Nanobody variants against a helix-turn-helix domain-containing protein

The nanobody covered a surface of this helix-turn-helix domain-containing protein formed by part of a helix, two strands and the loop between those strands. All structures were modelled, and every effect on binding described here came from calculation rather than experiment.

Target sequence: MSKEGAAGVSKTRTSFYRRLYLAHLIATGTDTVVAIMAATGMPRRTAQDTLSALAELDLLCEFEQTPGARHQQGHYRISDWGPINPAWVAAHIDQIRQTLGYP

Starting nanobody: QVQLVESGGGLVQPGGSLRLSCAASGFTFSKYIMNWYRQVPGQGLEWVTSISVSGKTYYADSVKGRFTVSRDNPKSTVSLQMNSLKPEDTGVYYCMAFDSFDIDDEHWGQGTQVTVSS

Here is the predicted structure of the unmutated complex.
Amino acid sequence: MSKEGAAGVSKTRTSFYRRLYLAHLIATGTDTVVAIMAATGMPRRTAQDTLSALAELDLLCEFEQTPGARHQQGHYRISDWGPINPAWVAAHIDQIRQTLGYP
Amino acid sequence: QVQLVESGGGLVQPGGSLRLSCAASGFTFSKYIMNWYRQVPGQGLEWVTSISVSGKTYYADSVKGRFTVSRDNPKSTVSLQMNSLKPEDTGVYYCMAFDSFDIDDEHWGQGTQVTVSS
Repeated sequence: MSKEGAAGVSKTRTSFYRRLYLAHLIATGTDTVVAIMAATGMPRRTAQDTLSALAELDLLCEFEQTPGARHQQGHYRISDWGPINPAWVAAHIDQIRQTLGYP
Repeated sequence: QVQLVESGGGLVQPGGSLRLSCAASGFTFSKYIMNWYRQVPGQGLEWVTSISVSGKTYYADSVKGRFTVSRDNPKSTVSLQMNSLKPEDTGVYYCMAFDSFDIDDEHWGQGTQVTVSS
């Protein structure tokens, strides 16, 4: 049970899980702000804030510009998972998604 | 308050070289992707080159091999070395700072004129 404002789920857990979920989405091909918004229903500002906050987990996310294209054309990539185990995240992704209340 | 100030433009003959510089202030320079754009007479605004926060460089096909972008984070500057200049490179060159984690947040300089002419 994950609901923003739902009883029993702390902001610390929700914030941590959101960052894990976003990293997983990026690693599995949902790797633009628009795609993340479509997959989760989160507002643009939330997606951008969560992207910038990945570094607080020592999780390195980089923007990869499309070769030959202007600066805004590109996608995100997880270049270093740091202390985060991506296999664990993938194995628990349904629990993480349900805790966050995402589709 | 964010400021980007370009310098180094001028008149140069075809085949010549020019080095543009952009001095940045008012933001954490090392966290921004830095870009050069140019306004070419009759063609609108054209992307020229980008340099990522990690130093990876990207070039438009029309300048690849002739232009080199670089950044100096301690000095908060980005530079554009332009070699083998052609009349088609004539235009106003703009420095632009882009935060890939806030895609609505672009900061532009005032531009510097580059003229390649006999």

Numbering runs sequentially along each chain rather than following an antibody scheme. In the starting model, the binder's CDR3 lay against the target's Leu51, Ser52, Cys61, Phe63, Tyr76, His71 and Gln72, while CDR2 met Glu64 and Gln65. Each trial was built on and compared with the running best, initially this design.

1. S100G, in CDR3, was predicted to leave binding about the same. The binder's Ser100 had rested against the target's Phe63 and formed a backbone hydrogen bond to Tyr76. Glycine kept only that bond, suggesting that the serine side chain contributed little. The change was not retained.

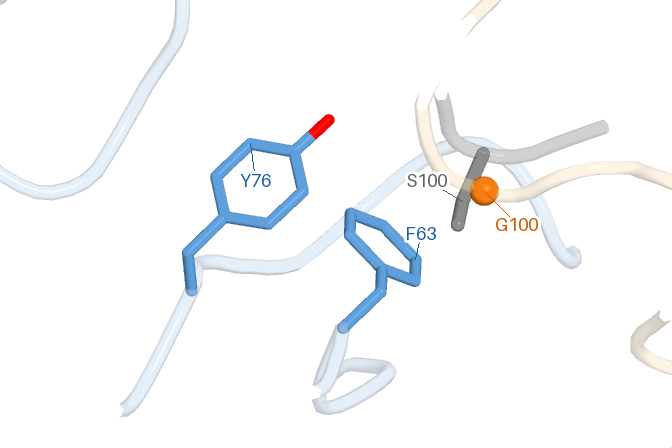
S100G beside the target's Phe63 and Tyr76, with the old side chain gray, the new one orange and target residues blue, as in all close-ups. In every panel, a dashed line is a polar contact in that particular model; the text goes by what most predictions agree on, which may be fewer bonds.

2. Y58K and Y59L in CDR2, with F98Y in CDR3, were predicted to weaken binding greatly. The binder's Tyr58 had lain against the target's Gln65 and Phe98 against His71, while Tyr59 only grazed Gly68. The variant could not be placed reliably, leaving the cause unresolved, and was discarded.

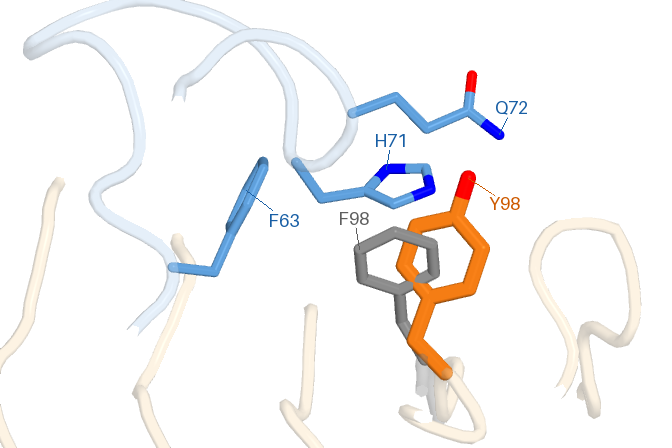
F98Y, overlaid on the earlier design's pose, with the target's Phe63, His71 and Gln72.

3. S100V, F101L and D102T, all in CDR3, gave what was expected to be a much weaker binder. The binder's Phe101 had nestled among the target's Leu51, Ser52, Cys61 and Tyr76, whereas Asp102 only brushed Gln48. Leucine may have filled that site poorly, but with no dependable model and neighbouring changes this remained conjecture. None was kept.

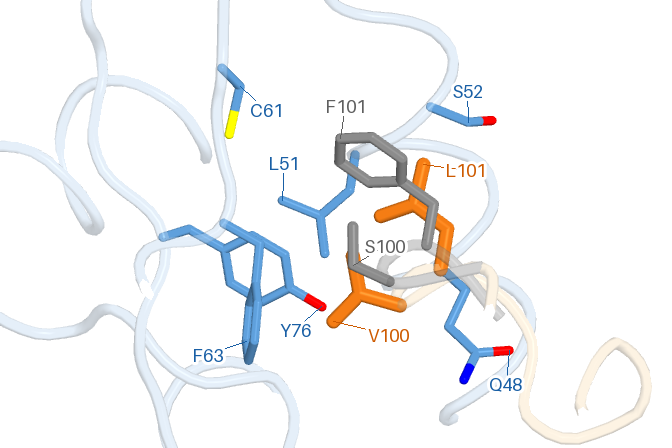
F101L and S100V, overlaid on the earlier design's pose, with the target's Gln48, Leu51, Ser52, Cys61, Phe63 and Tyr76.

4. I103P, in CDR3, made no appreciable difference to predicted binding. The binder's Ile103 had made only glancing contact with the target's Arg44, Gln48, Gln72 and Tyr76. Proline settled against Gln48 and appeared tolerated, but the starting design remained the running best.

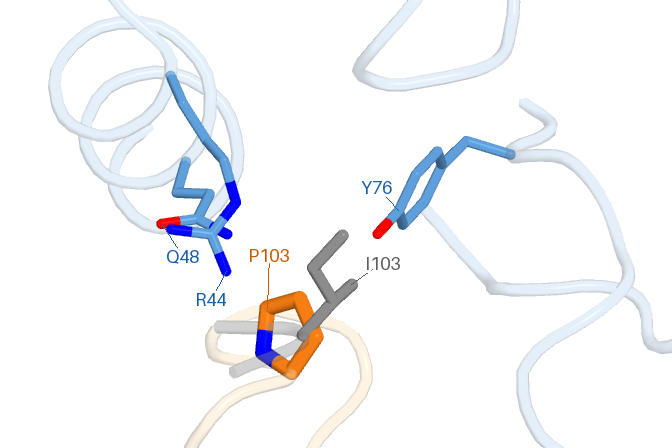
I103P with the target's Arg44, Gln48 and Tyr76.

5. Combining I33H in CDR1 with F98N and S100W in CDR3 was predicted to weaken binding sharply. The binder's Ile33 and Ser100 had flanked the target's Phe63, and Phe98 had met His71. Replacing nonpolar side chains with polar ones while adding a bulky tryptophan may have spoiled this fit, although the modelled placement was too uncertain to tell. The variant was dropped.

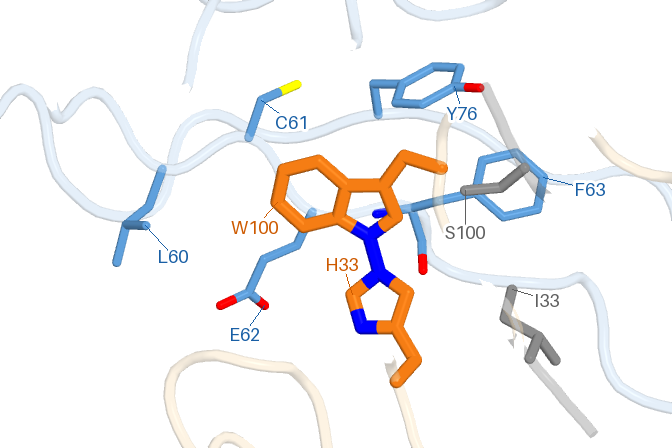
S100W and I33H with the target's Leu60, Cys61, Glu62, Phe63 and Tyr76.

6. Y58K alone was predicted to strengthen binding. Where tyrosine had leaned on the target's Gln65, lysine formed a salt bridge with Glu64 and lay along Pro67, plausibly suiting both with its charged tip and aliphatic stem. The binder's Asn35 and Tyr37 lost contact with His71, but Asn35 gained a hydrogen bond to Gln65, Trp47 met Pro67 and Phe98 reached Phe63. This became the running best, indicating that Y58K by itself did not explain trial 2.

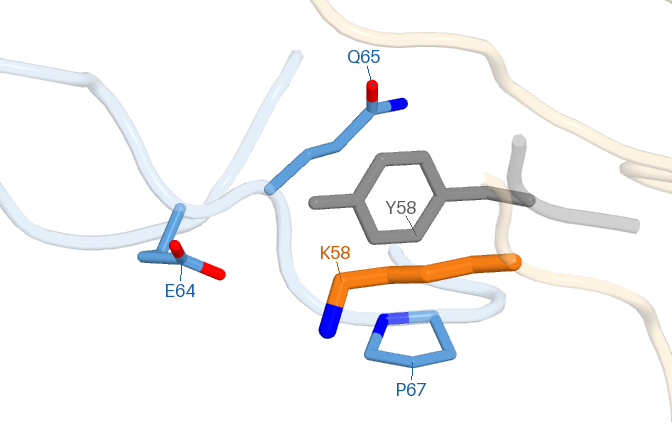
Y58K with the target's Glu64, Gln65 and Pro67.

7. With S100E, the design was expected to be a stronger binder. Glutamate kept serine's backbone hydrogen bond to the target's Tyr76 and added one to the backbone of Phe63, probably through its longer reach. The binder's Lys56 lost its salt bridge with Glu64 and was paired with Glu62. The change was carried forward.

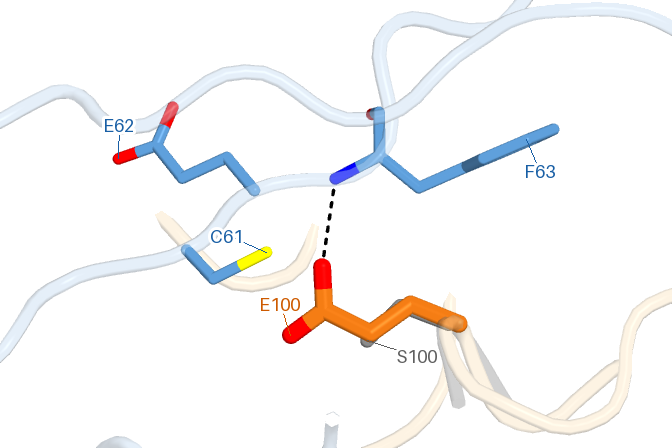
S100E with the target's Cys61, Glu62 and Phe63.

8. K56R in CDR2, together with E100Q and I103P, was predicted to strengthen binding further. The binder's Arg56 paired with the target's Glu64 instead of Glu62, still near the like-charged Arg77. Gln100 preserved glutamate's hydrogen bonds without its negative charge. Pro103 gave up isoleucine's contact with Phe63, stayed against Gln72 and formed a backbone hydrogen bond to His71. Elsewhere, the binder's Met96 met His71, Asp104 bonded to Gln72, and Glu106 switched its hydrogen bond from Gln72 to His71. All three changes entered the running best, though none could be credited individually.

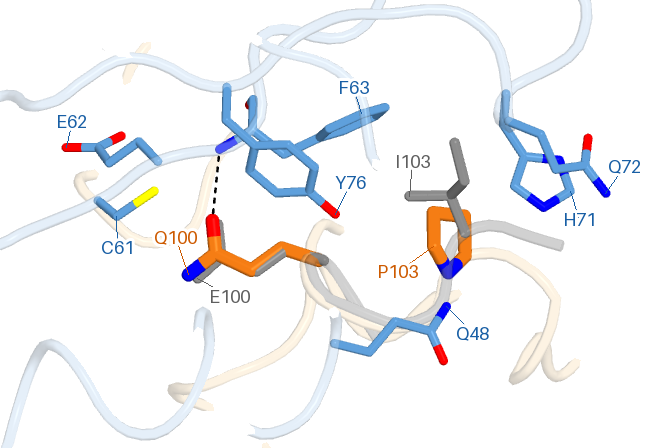
I103P and E100Q with the target's Gln48, Cys61, Glu62, Phe63, His71, Gln72 and Tyr76.

9. D102S was predicted to weaken binding. The binder's Asp102 had rested against the target's Gln48 and hydrogen-bonded to it, but the shorter serine scarcely reached it, a likely source of the loss. The binder's Met96 and Phe98 also shifted from His71 to Gln72, and Pro103 lost its bond to His71. Aspartate was retained.

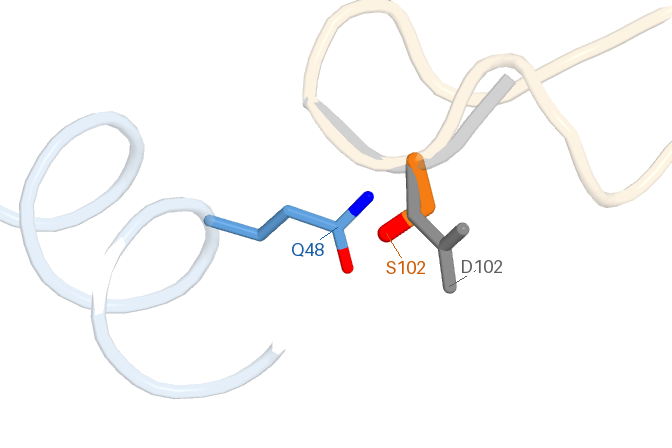
D102S with the target's Gln48.

10. The F101Y variant was expected to be a far weaker binder. Tyrosine kept phenylalanine's contacts with the target's Leu51 and Ser52 but lost Cys61 and Tyr76, and the binder's Asp104 no longer bonded to Gln72. The site apparently had little room or no suitable partner for an added hydroxyl. Phenylalanine stayed.

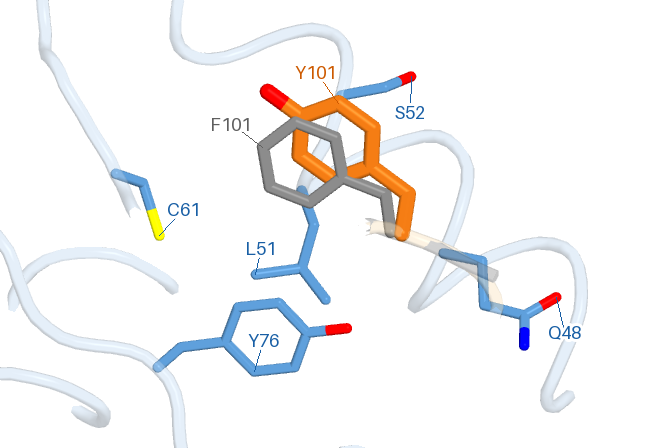
F101Y with the target's Gln48, Leu51, Ser52, Cys61 and Tyr76.

11. M96R, in CDR3, was predicted to weaken binding. Arginine traded methionine's contact with the target's His71 for hydrogen bonds to Gln72 and the Arg70 backbone. Meanwhile, the binder's Phe98 and Pro103 lost their hold on His71, and Asp104 its bond to Gln72. The new bonds seemingly did not offset this disruption, and the change was set aside.

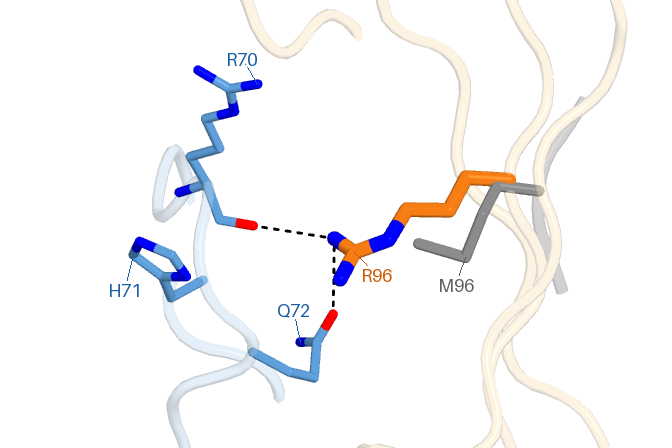
M96R with the target's Arg70, His71 and Gln72.

12. D104T, also in CDR3, yielded what was expected to be a weaker binder. Threonine only skimmed the target's Gln72, to which aspartate had hydrogen-bonded, and the binder's Glu106 no longer rested against His71. The carboxylate was probably better placed to accept a bond from the glutamine amide, and Asp104 remained.

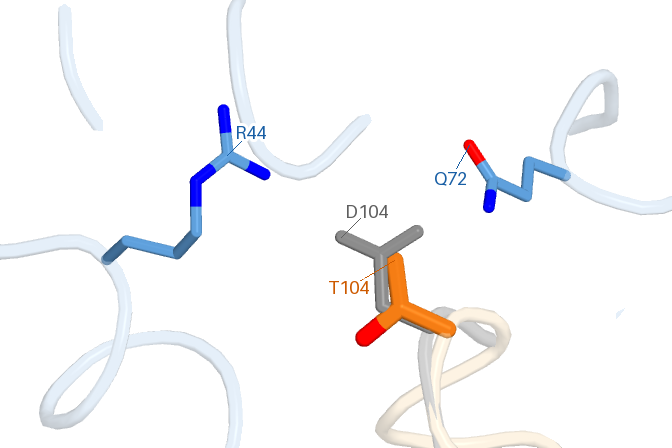
D104T with the target's Arg44 and Gln72.

13. R56N, Q100K and D102L were together predicted to weaken binding substantially. The binder's Asn56 lost the salt bridge with the target's Glu64 and found no lasting partner, while Leu102 touched Gln48 without hydrogen-bonding. Lys100 kept the Tyr76 bond but exchanged the Phe63 backbone for that of Cys61 and paired with Glu62. The binder's Ser54 lost its bond to Glu62, and Met96 and Phe98 left His71. The losses presumably outweighed the gains, and no change was kept.

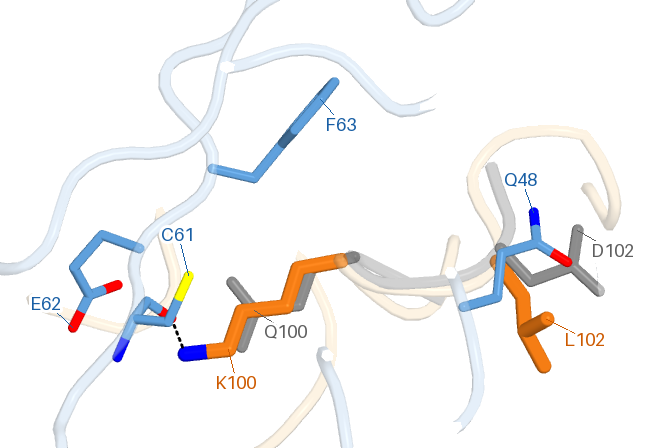
Q100K and D102L with the target's Gln48, Cys61, Glu62 and Phe63.

14. For N35R in CDR1 with F101I and P103V, the prediction was much weaker binding. These changes altered the binder's hydrogen-bond partner for the target's Gln65, its ring among Leu51, Ser52, Cys61 and Tyr76, and its proline beside His71 and Gln72. No trustworthy complex emerged, so their effects could not be separated. The running best stood.

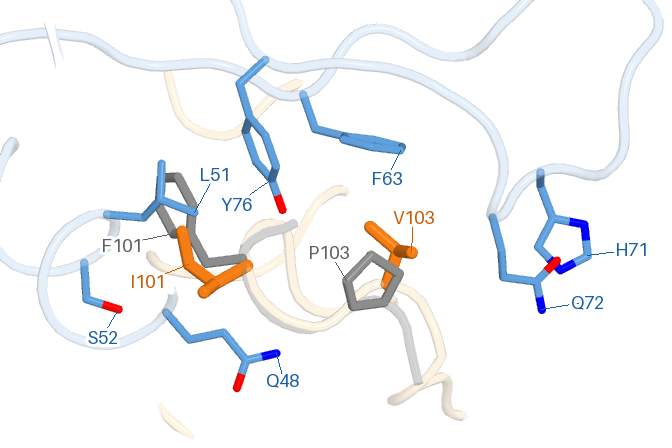
F101I and P103V with the target's Gln48, Leu51, Ser52, Phe63, His71, Gln72 and Tyr76.

15. S54V, in CDR2, was predicted to weaken binding. Serine had hydrogen-bonded to the target's Glu62, whereas valine, lacking a hydroxyl, made only marginal contact. A new salt bridge from the binder's Arg56 to Glu62 apparently did not compensate, so Ser54 was kept.

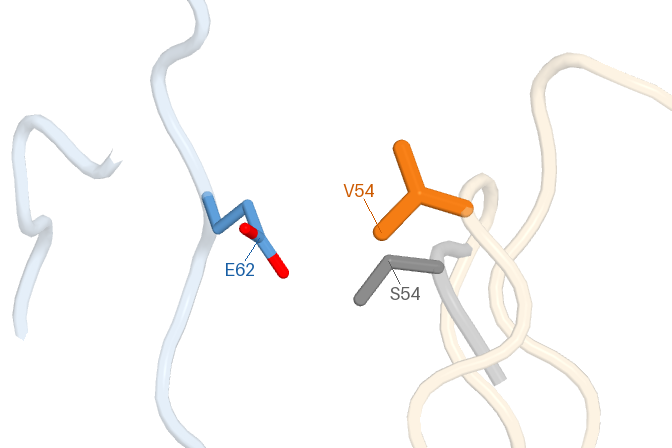
S54V with the target's Glu62.

16. S54D produced what was expected to be a much weaker binder and was not adopted. It replaced a hydrogen-bond donor with a negative charge beside the target's Glu62. Repulsion was a plausible cause, although the variant's position on the target could not be established.

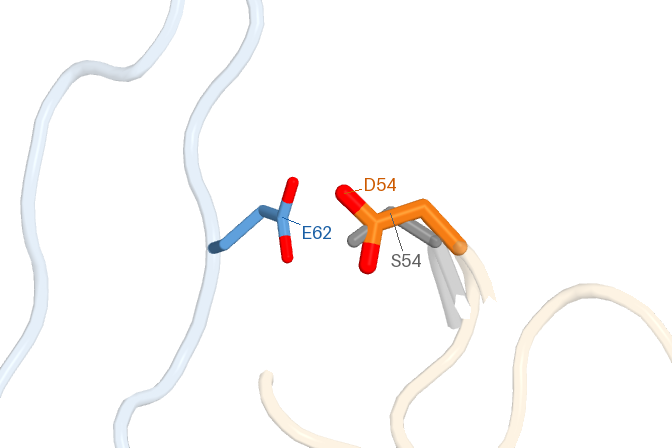
S54D, overlaid on the earlier design's pose, with the target's Glu62.

The best design overall came from trial 8 and differed from the start by K56R, Y58K, S100Q and I103P. It was expected to be a far stronger binder than the starting nanobody, and its interface was modelled with confidence.

Final nanobody: QVQLVESGGGLVQPGGSLRLSCAASGFTFSKYIMNWYRQVPGQGLEWVTSISVSGRTKYADSVKGRFTVSRDNPKSTVSLQMNSLKPEDTGVYYCMAFDQFDPDDEHWGQGTQVTVSS

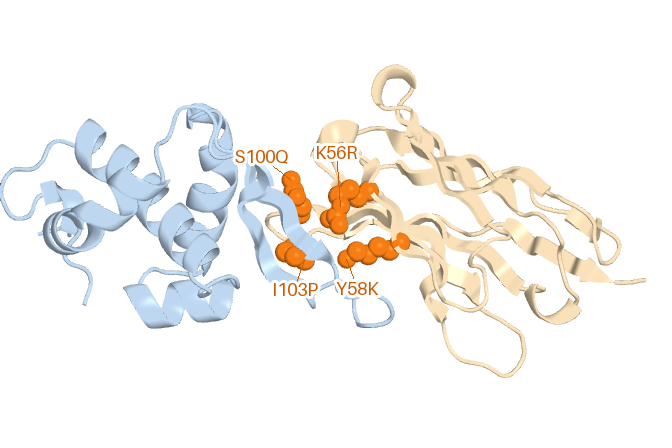
The whole final complex, with the target pale blue, the binder pale orange and side chains that differ from the start as orange spheres.

The predictions favored phenylalanine at binder position 101, seated among the target's Leu51, Ser52, Cys61 and Tyr76, with glutamate or glutamine at 100 reaching the Phe63 backbone. Facing the target's acidic Glu62 and Glu64, they favored a small hydrogen-bond donor at 54 and lysine at 58, accompanied by a basic residue at 56. The binder's Asp102 and Asp104 supplied hydrogen bonds to the target's Gln48 and Gln72. Nonpolar Ile33, Met96 and Phe98 covered the target's Phe63 and His71, with Pro103 accommodated alongside. The predictions argued against tyrosine at 101, valine or especially aspartate at 54, small hydroxyl side chains in place of the aspartates at 102 and 104, and arginine at 96, where new hydrogen bonds came at the expense of the fit around the target's His71.